The target was phosphocarrier protein from bacteria: MESRVSFLSTKMLTKEVTIINKLGLHARASAKLTRLANQFQSEVWLTRNGRKVNAKSIMGVMTLAANKGSIIEIEVAGIDEFEALQALTTLINDHFGEGE

The starting binder was a nanobody (VHH), numbered sequentially along its chain: QVQLQESGGGLVQPGSSLRLSCAASGFTFGSHYMHWVRQAPGKGPEWVSIISKGGGPTNYATSVKGRFSISRDNPSKTLYLQMNSLRPEDSAVYYCARSAPVVLDDGLYRHEIDYRGQGTQVTVSS

Computed backbone of the complex, before any changes:
Amino acid sequence: MESRVSFLSTKMLTKEVTIINKLGLHARASAKLTRLANQFQSEVWLTRNGRKVNAKSIMGVMTLAANKGSIIEIEVAGIDEFEALQALTTLINDHFGEGE
Amino acid sequence: QVQLQESGGGLVQPGSSLRLSCAASGFTFGSHYMHWVRQAPGKGPEWVSIISKGGGPTNYATSVKGRFSISRDNPSKTLYLQMNSLRPEDSAVYYCARSAPVVLDDGLYRHEIDYRGQGTQVTVSS
């Protein structure tokens, strides 16, 4: 009984992150995000202002128009969901490797 | 008071399809991730499927993936489970369940079930 709730609740992770790089999710950052997301088996979805896109599609990611300061919600579901979420969060918090 | 009322269960033959519905009231339906859970006699509950609050991301137990499809209609506050290619091992009481976010870390959530309905019986037998 005790572990059944934990089992039932571990089927999707959600993380709110803030876009902190100067240019936001412009073409180069969006490509880096998409490329990283495609390394994982998990489904990865991004939501901003009610708009939901597949993180594995660069065209989808660019439609978010997420500027610096934008809050996005990452939803991850799959066998490697913790690893995928950690990698994506690290990339975003490292300014997509842009230095600013 | 949260209420979840399932319907659409019944007795069907193997290979049949059924569509379960769940009418929700007493909470903001579109703000919650929703699940289906099932329980066969003498067994513990088995998680079946989850759908995000906007209806985008979904996930399924491996035993039903490819045969079952979860969906929701937020304006009508209704959750659905389309069950195709039913097998005798799918026989169970099916429960609609709501979850709430549980904070794991700054801005990181998982979704834990906090309410379920009364259930609807699905029996697959020849």

All structures and outcomes described here were computed rather than measured, and real binding may differ.

The first candidate carried Y109->L/I113->P in CDR3. Binder Y109 lay against target T14 and shared a backbone hydrogen bond with it, while binder I113 contacted target L8. Predicted binding was about level with the starting design, which remained the baseline. Leucine kept the backbone bond, but proline made no stable contact. The pose shifted, and new interactions, including a backbone bond from binder H111 to target M12, may have offset the losses.

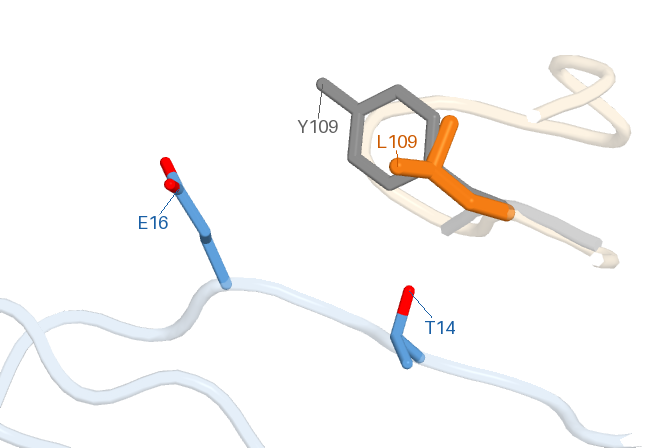
Y109->L is shown with target T14 and E16 (old side chain gray, new side chain orange, target residues blue). Throughout, dashed lines are the polar contacts of just the one model drawn; the text follows the consensus of the predictions, so the two can differ.

In P57->G/R110->L, the original CDR2 proline rested against target M12, W45, K52 and E75, whereas the CDR3 arginine only brushed target S9, T10, M12 and L13. This candidate was predicted to underperform the baseline. It could not be placed reliably on the target. Loss of the rigid proline ring was a plausible cause, although the two mutations were not separated.

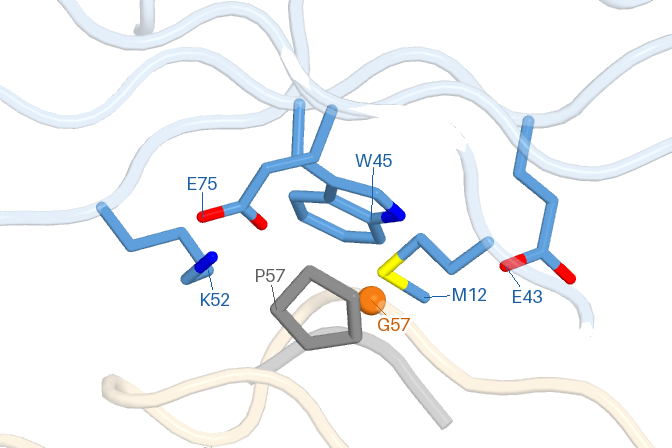
P57->G is shown with target M12, E43, W45, K52 and E75.

P57->F changed only that proline, with its contacts to target M12, W45, K52 and E75. For predicted binding, the mutation was detrimental. No dependable pose emerged, suggesting that a larger hydrophobic ring could not reproduce the fit or backbone restraint of proline.

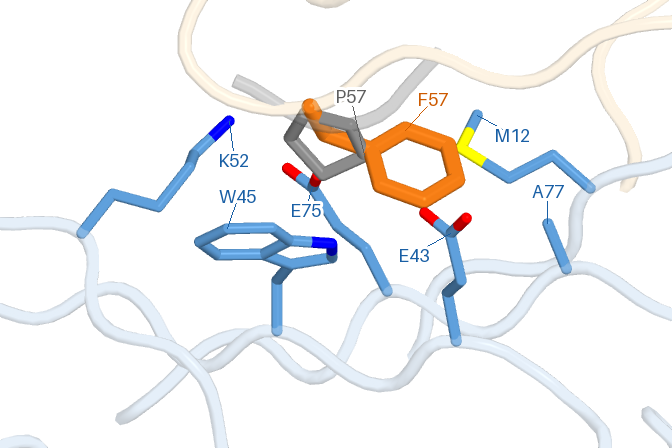
P57->F is shown with target M12, E43, W45, K52, E75 and A77.

The next candidate was G30->S/L108->I/R110->N. Binder G30 in CDR1 had no stable contact; in CDR3, L108 met target K15 and L85, and R110 grazed target M12 and its neighbors. The modelled hold tightened, and this candidate became the baseline. Isoleucine added target L13 to the leucine's contacts, and binder D106 gained a salt bridge with target K15, although contacts with target E16 and L8 were lost. Better hydrophobic packing may have helped, but no mutation could be credited alone.

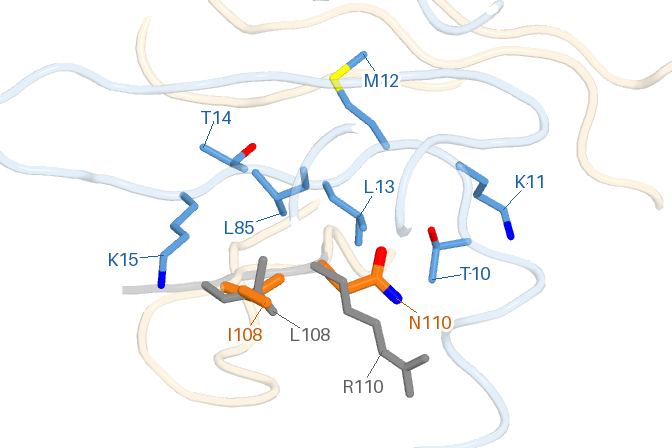
L108->I/R110->N is shown with target residues including M12, L13, K15 and L85.

S52->G removed a CDR2 side chain that lightly touched target M12 and E75. Predicted binding came out weaker than for the baseline. The pose was uncertain, so contacts offered no explanation, though glycine may have made the loop too flexible.

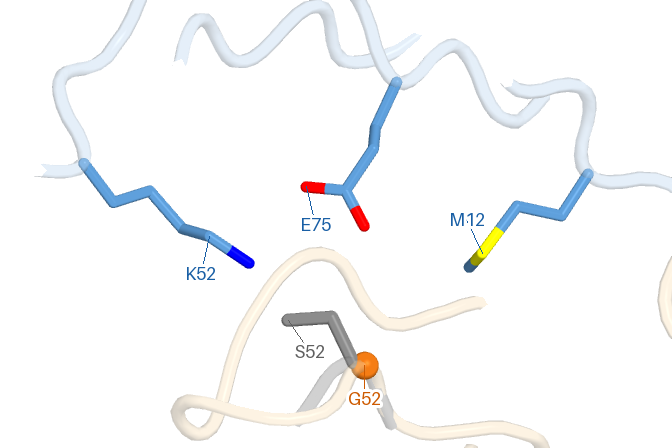
S52->G is shown with target M12, K52 and E75.

I50->N/S52->F altered the same serine together with a CDR2 isoleucine that sat against target K11 and M12. The result was a large loss in predicted binding, with no well-defined complex. Asparagine may have been too polar to pack against the methionine, and phenylalanine too bulky for the serine's place.

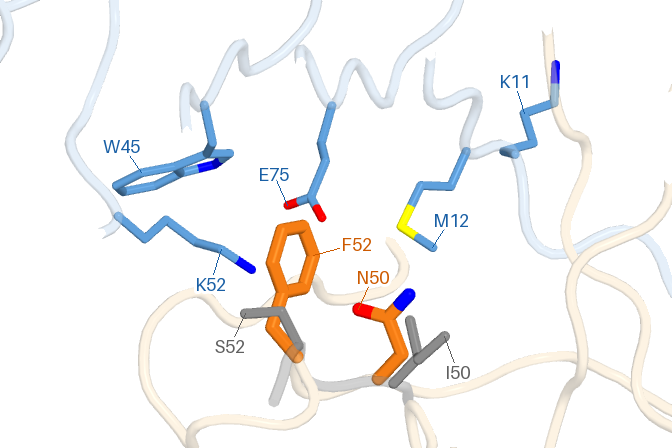
I50->N/S52->F is shown with target K11, M12, W45, K52 and E75.

G56->V added a side chain at a CDR2 position that had only grazed target K52. The binder bearing it was predicted to outperform the baseline by a wide margin and replaced it. Valine packed against target W45, and its backbone hydrogen-bonded to target K52. Nearby, binder S52 bonded to target E75, and binder P57 exchanged target K52 for E43 and A77. Covering the tryptophan with a compact hydrophobic group probably seated the whole loop better.

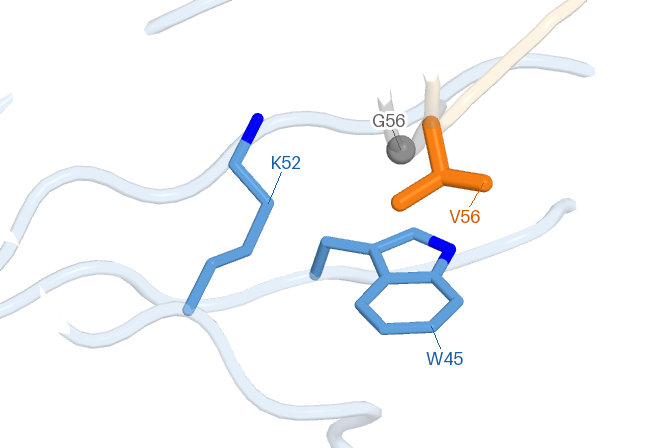
G56->V is shown with target W45 and K52.

V56->G/N110->P removed that valine from target W45 and K52 and replaced a CDR3 asparagine in marginal contact with target T10, M12 and L13. For predicted binding, the pair was strongly detrimental. No reliable pose was found. Lost tryptophan packing was a likely contributor, and proline may also have distorted CDR3.

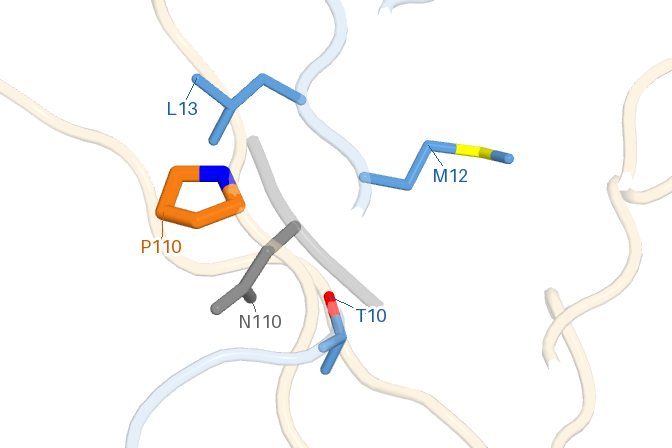
N110->P is shown with target T10, M12 and L13.

P57->N/G107->R replaced the CDR2 proline, now nestled among target M12, E43, W45, E75 and A77, and a CDR3 glycine that skimmed target T14, K15 and E16. The computed hold was much looser than the baseline's. The binder's placement was unresolved, as after the earlier proline replacements, although the arginine could also have contributed.

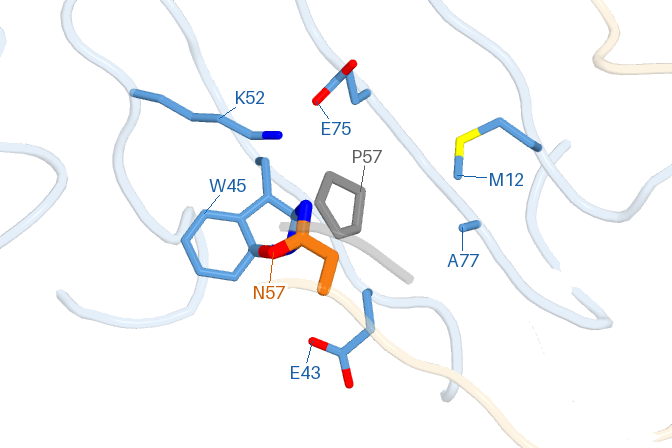
P57->N is shown with target M12, E43, W45, K52, E75 and A77.

P57->L put an aliphatic side chain into the same site, among target M12, E43, W45, E75 and A77. Predicted binding came out far weaker than for the baseline, and the complex was poorly defined. Because leucine preserved nonpolar character, the site appeared to depend on proline's compact shape or constrained backbone.

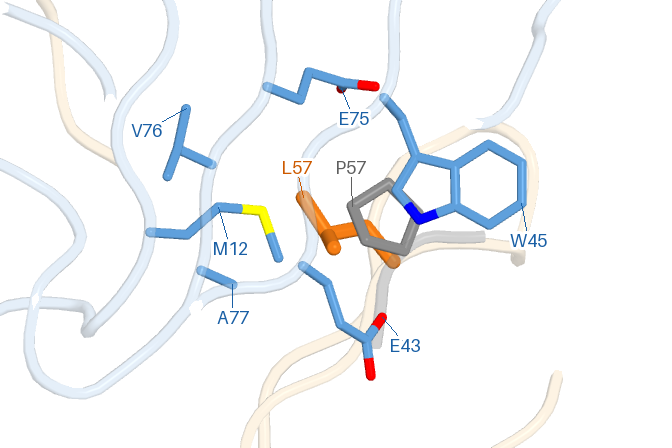
P57->L is shown with target M12, E43, W45, E75, V76 and A77.

V56->G/V103->R changed the valine lying on target W45 and a CDR3 valine with no persistent target contact. Predicted binding showed a large loss relative to the baseline. Glycine merely brushed target K52, the bond from binder S52 to target E75 disappeared, and arginine found no steady partner. This reversal of the earlier CDR2 gains pointed to position 56 as the likely cause.

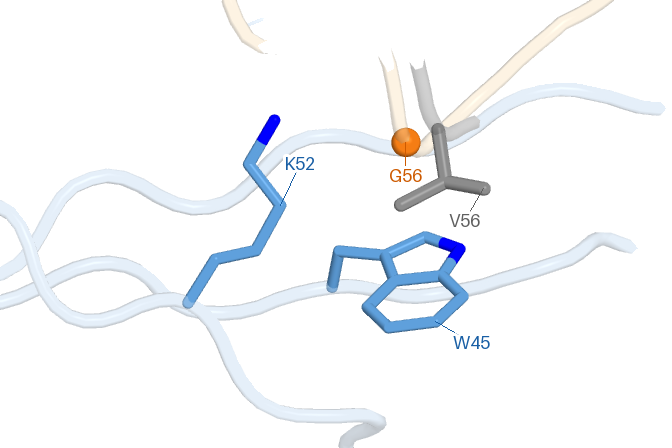
V56->G is shown with target W45 and K52.

P57->K/L104->Y/Y109->M combined a change at the closely packed CDR2 proline with two in CDR3. Binder L104 had grazed target L13, and binder Y109 had engaged target T14 and hydrogen-bonded to target E73. The candidate was predicted to fall far short of the baseline and gave no trustworthy pose. Proline loss may again have been responsible, despite the target glutamates near the new lysine, but the three effects could not be separated.

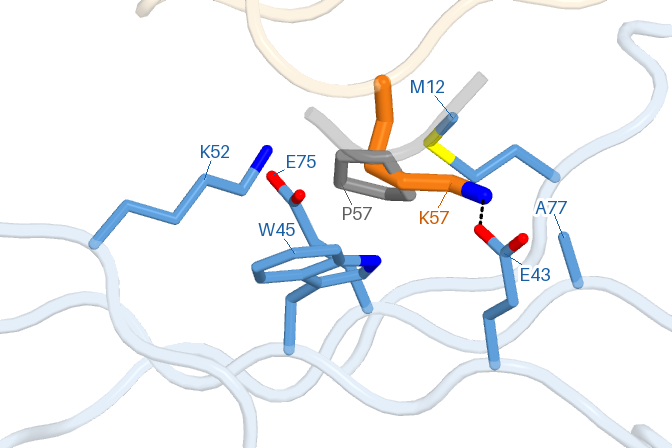
P57->K is shown with target M12, E43, W45, K52, E75 and A77.

I50->T/Y109->F shortened the isoleucine lying against target K11 and M12 and removed the hydroxyl from the tyrosine bonded to target E73. As far as modelled binding went, the pair was highly detrimental. Threonine contacted target T10 and M12 but no longer K11, and phenylalanine kept the interactions with target T14 without the E73 bond. Either reduced hydrophobic bulk or the missing hydrogen bond could have accounted for the loss.

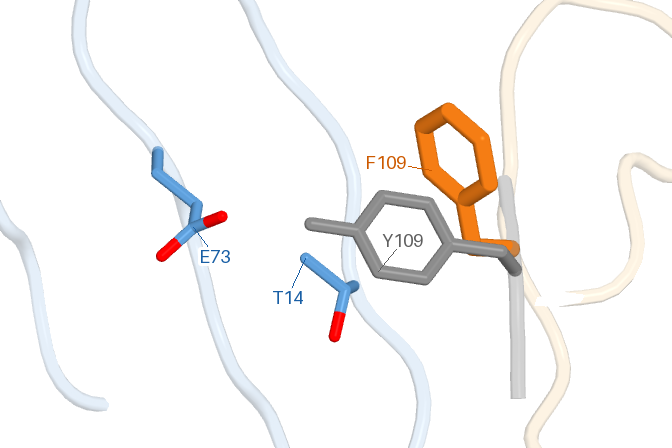
Y109->F is shown with target T14 and E73.

V56->G/N110->Q took the valine off target W45 and lengthened the CDR3 amide bordering target T10, M12 and L13. The expected hold was much looser than the baseline's. Glutamine made only glancing contacts, while binder S52 lost target E75 and binder P57 lost target E43 and A77. The valine again appeared to support its neighbors' interactions as well as its own.

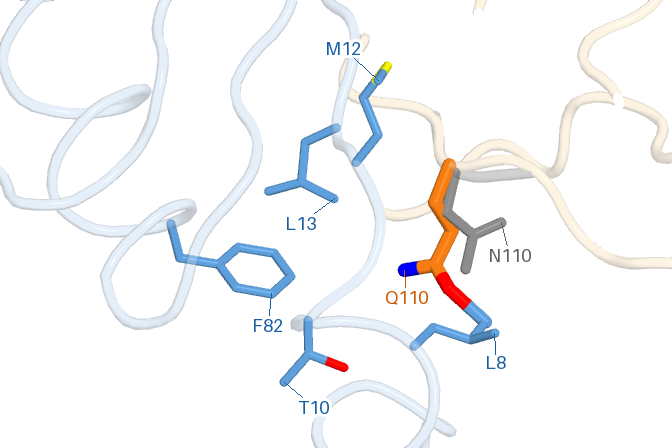
N110->Q is shown with target L8, T10, M12, L13 and F82.

In G54->D/S99->A, the CDR2 glycine had lain at the edge of target K52, and the CDR3 serine had no stable contact. Predicted binding came out stronger, and both mutations entered the baseline. Aspartate packed against target K52 and formed a salt bridge with it, whereas alanine made no lasting contact. Charge pairing was the likelier explanation, although an indirect effect of alanine was not excluded.

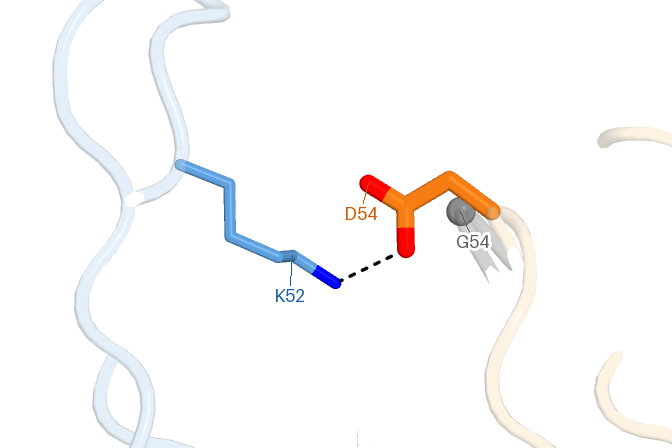
G54->D is shown with target K52.

L104->D/I108->L changed two CDR3 residues, a leucine in light contact with target T10 and L13 and an isoleucine resting on target L13 and L85. The result was a loss in predicted binding relative to the baseline. Aspartate had no steady partner, the new leucine kept both of the isoleucine's contacts, and binder H111 lost its packing with target M12. A charge near this hydrophobic patch, or the altered branching, may have been unfavorable.

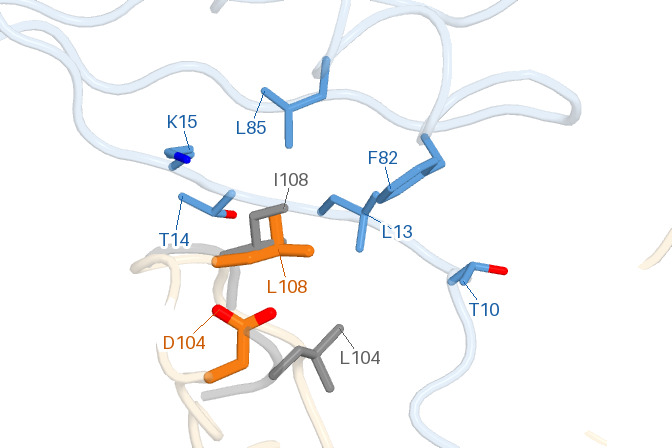
L104->D/I108->L is shown with target T10, L13, T14, K15, F82 and L85.

V56->G/N110->Y/I113->V replaced the valine covering target W45, the asparagine skirting target T10 through L13, and a CDR3 isoleucine then without stable contact. The candidate was predicted to underperform the baseline substantially. Tyrosine packed against target T10 and binder K53 gained a salt bridge with target E73, but CDR2 lost interactions with target E43, E75 and A77. The gains apparently could not make up for the missing valine.

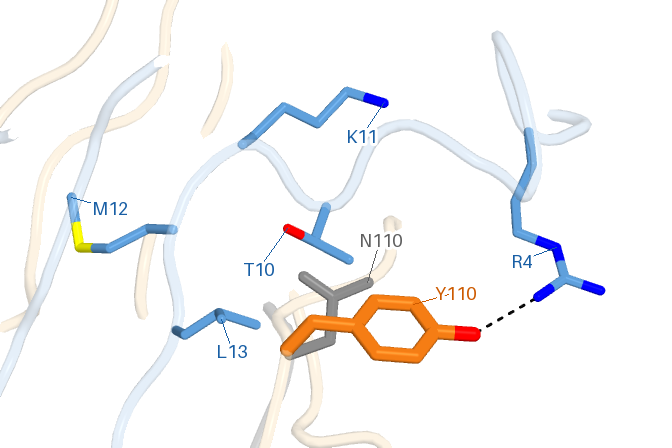
N110->Y is shown with target R4, T10, K11, M12 and L13.

I50->L/D54->S/D106->P altered the isoleucine against target K11 and M12, along with two aspartates salt-bridged to target K52 and K15, respectively. The combination was strongly detrimental to predicted binding. Leucine retained only target M12, serine kept contact with target K52 through packing and a hydrogen bond, and proline scarcely reached target K15. Losing both charge pairs and a backbone bond to target K15 probably mattered, as may the reduced packing at position 50.

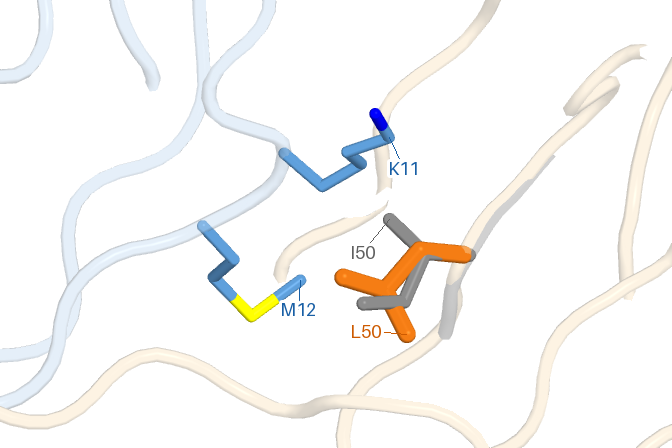
I50->L is shown with target K11 and M12.

In Y33->R/V103->R, the CDR1 tyrosine had lain on target M12 and hydrogen-bonded to target T14 and E75, while the CDR3 valine had no steady partner. The predicted hold tightened, and this candidate became the baseline. Binder R33 kept the contact with target M12 and formed salt bridges with target E73 and E75, although binder D106 lost its bridge to target K15. Binder R103 made no stable contact, so pairing with the glutamates was the more plausible source of the gain.

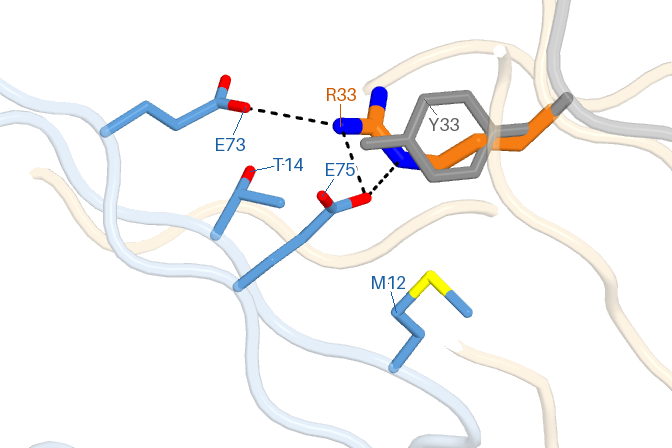
Y33->R is shown with target M12, T14, E73 and E75.

This design was the best overall and was predicted to bind far better than the starting nanobody. It carried G30->S/Y33->R/G54->D/G56->V/S99->A/V103->R/L108->I/R110->N, giving the sequence: QVQLQESGGGLVQPGSSLRLSCAASGFTFSSHRMHWVRQAPGKGPEWVSIISKDGVPTNYATSVKGRFSISRDNPSKTLYLQMNSLRPEDSAVYYCARAAPVRLDDGIYNHEIDYRGQGTQVTVSS

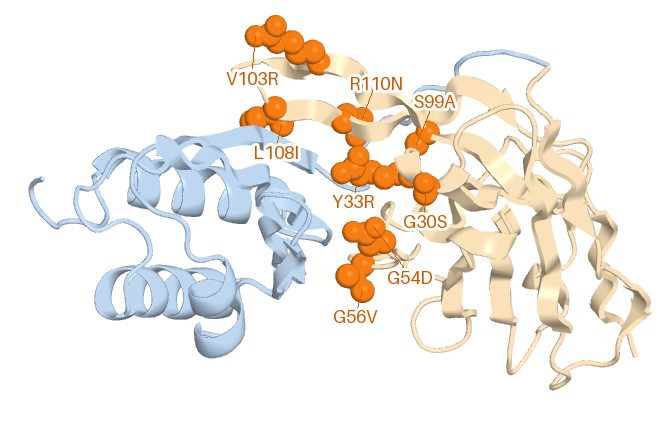
The final complex is shown with the target pale blue, the binder pale orange and the side chains that differ from the start as orange spheres.

The predictions favored an interface built around CDR2, with a compact hydrophobic V56 on target W45 and P57 among target M12, E43, W45, E75 and A77. Binder I50 and the small, polar S52 flanked target M12. Complementary charges accompanied further gains, with R33 facing target E73 and E75 and D54 facing target K52, although the latter pair was not among the contacts of the confidently modelled final complex. In CDR3, the favored arrangement placed the aliphatic I108 on target L13 and L85, with hydrogen bonds from binder Y109 and H111 to target T14 and from binder D106 to target K15. Framework V37 and W47 and CDR3 I113 supplied nonpolar contacts to target F7.

The predictions disfavored every candidate that replaced binder P57, returned V56 to glycine, or changed I50 or S52, although I50 was never mutated alone. Removing both lysine-facing aspartates, or placing an acidic residue near target L13, also accompanied weaker predicted binding. Binder S30, A99 and R103 were carried along without evidence of a benefit of their own.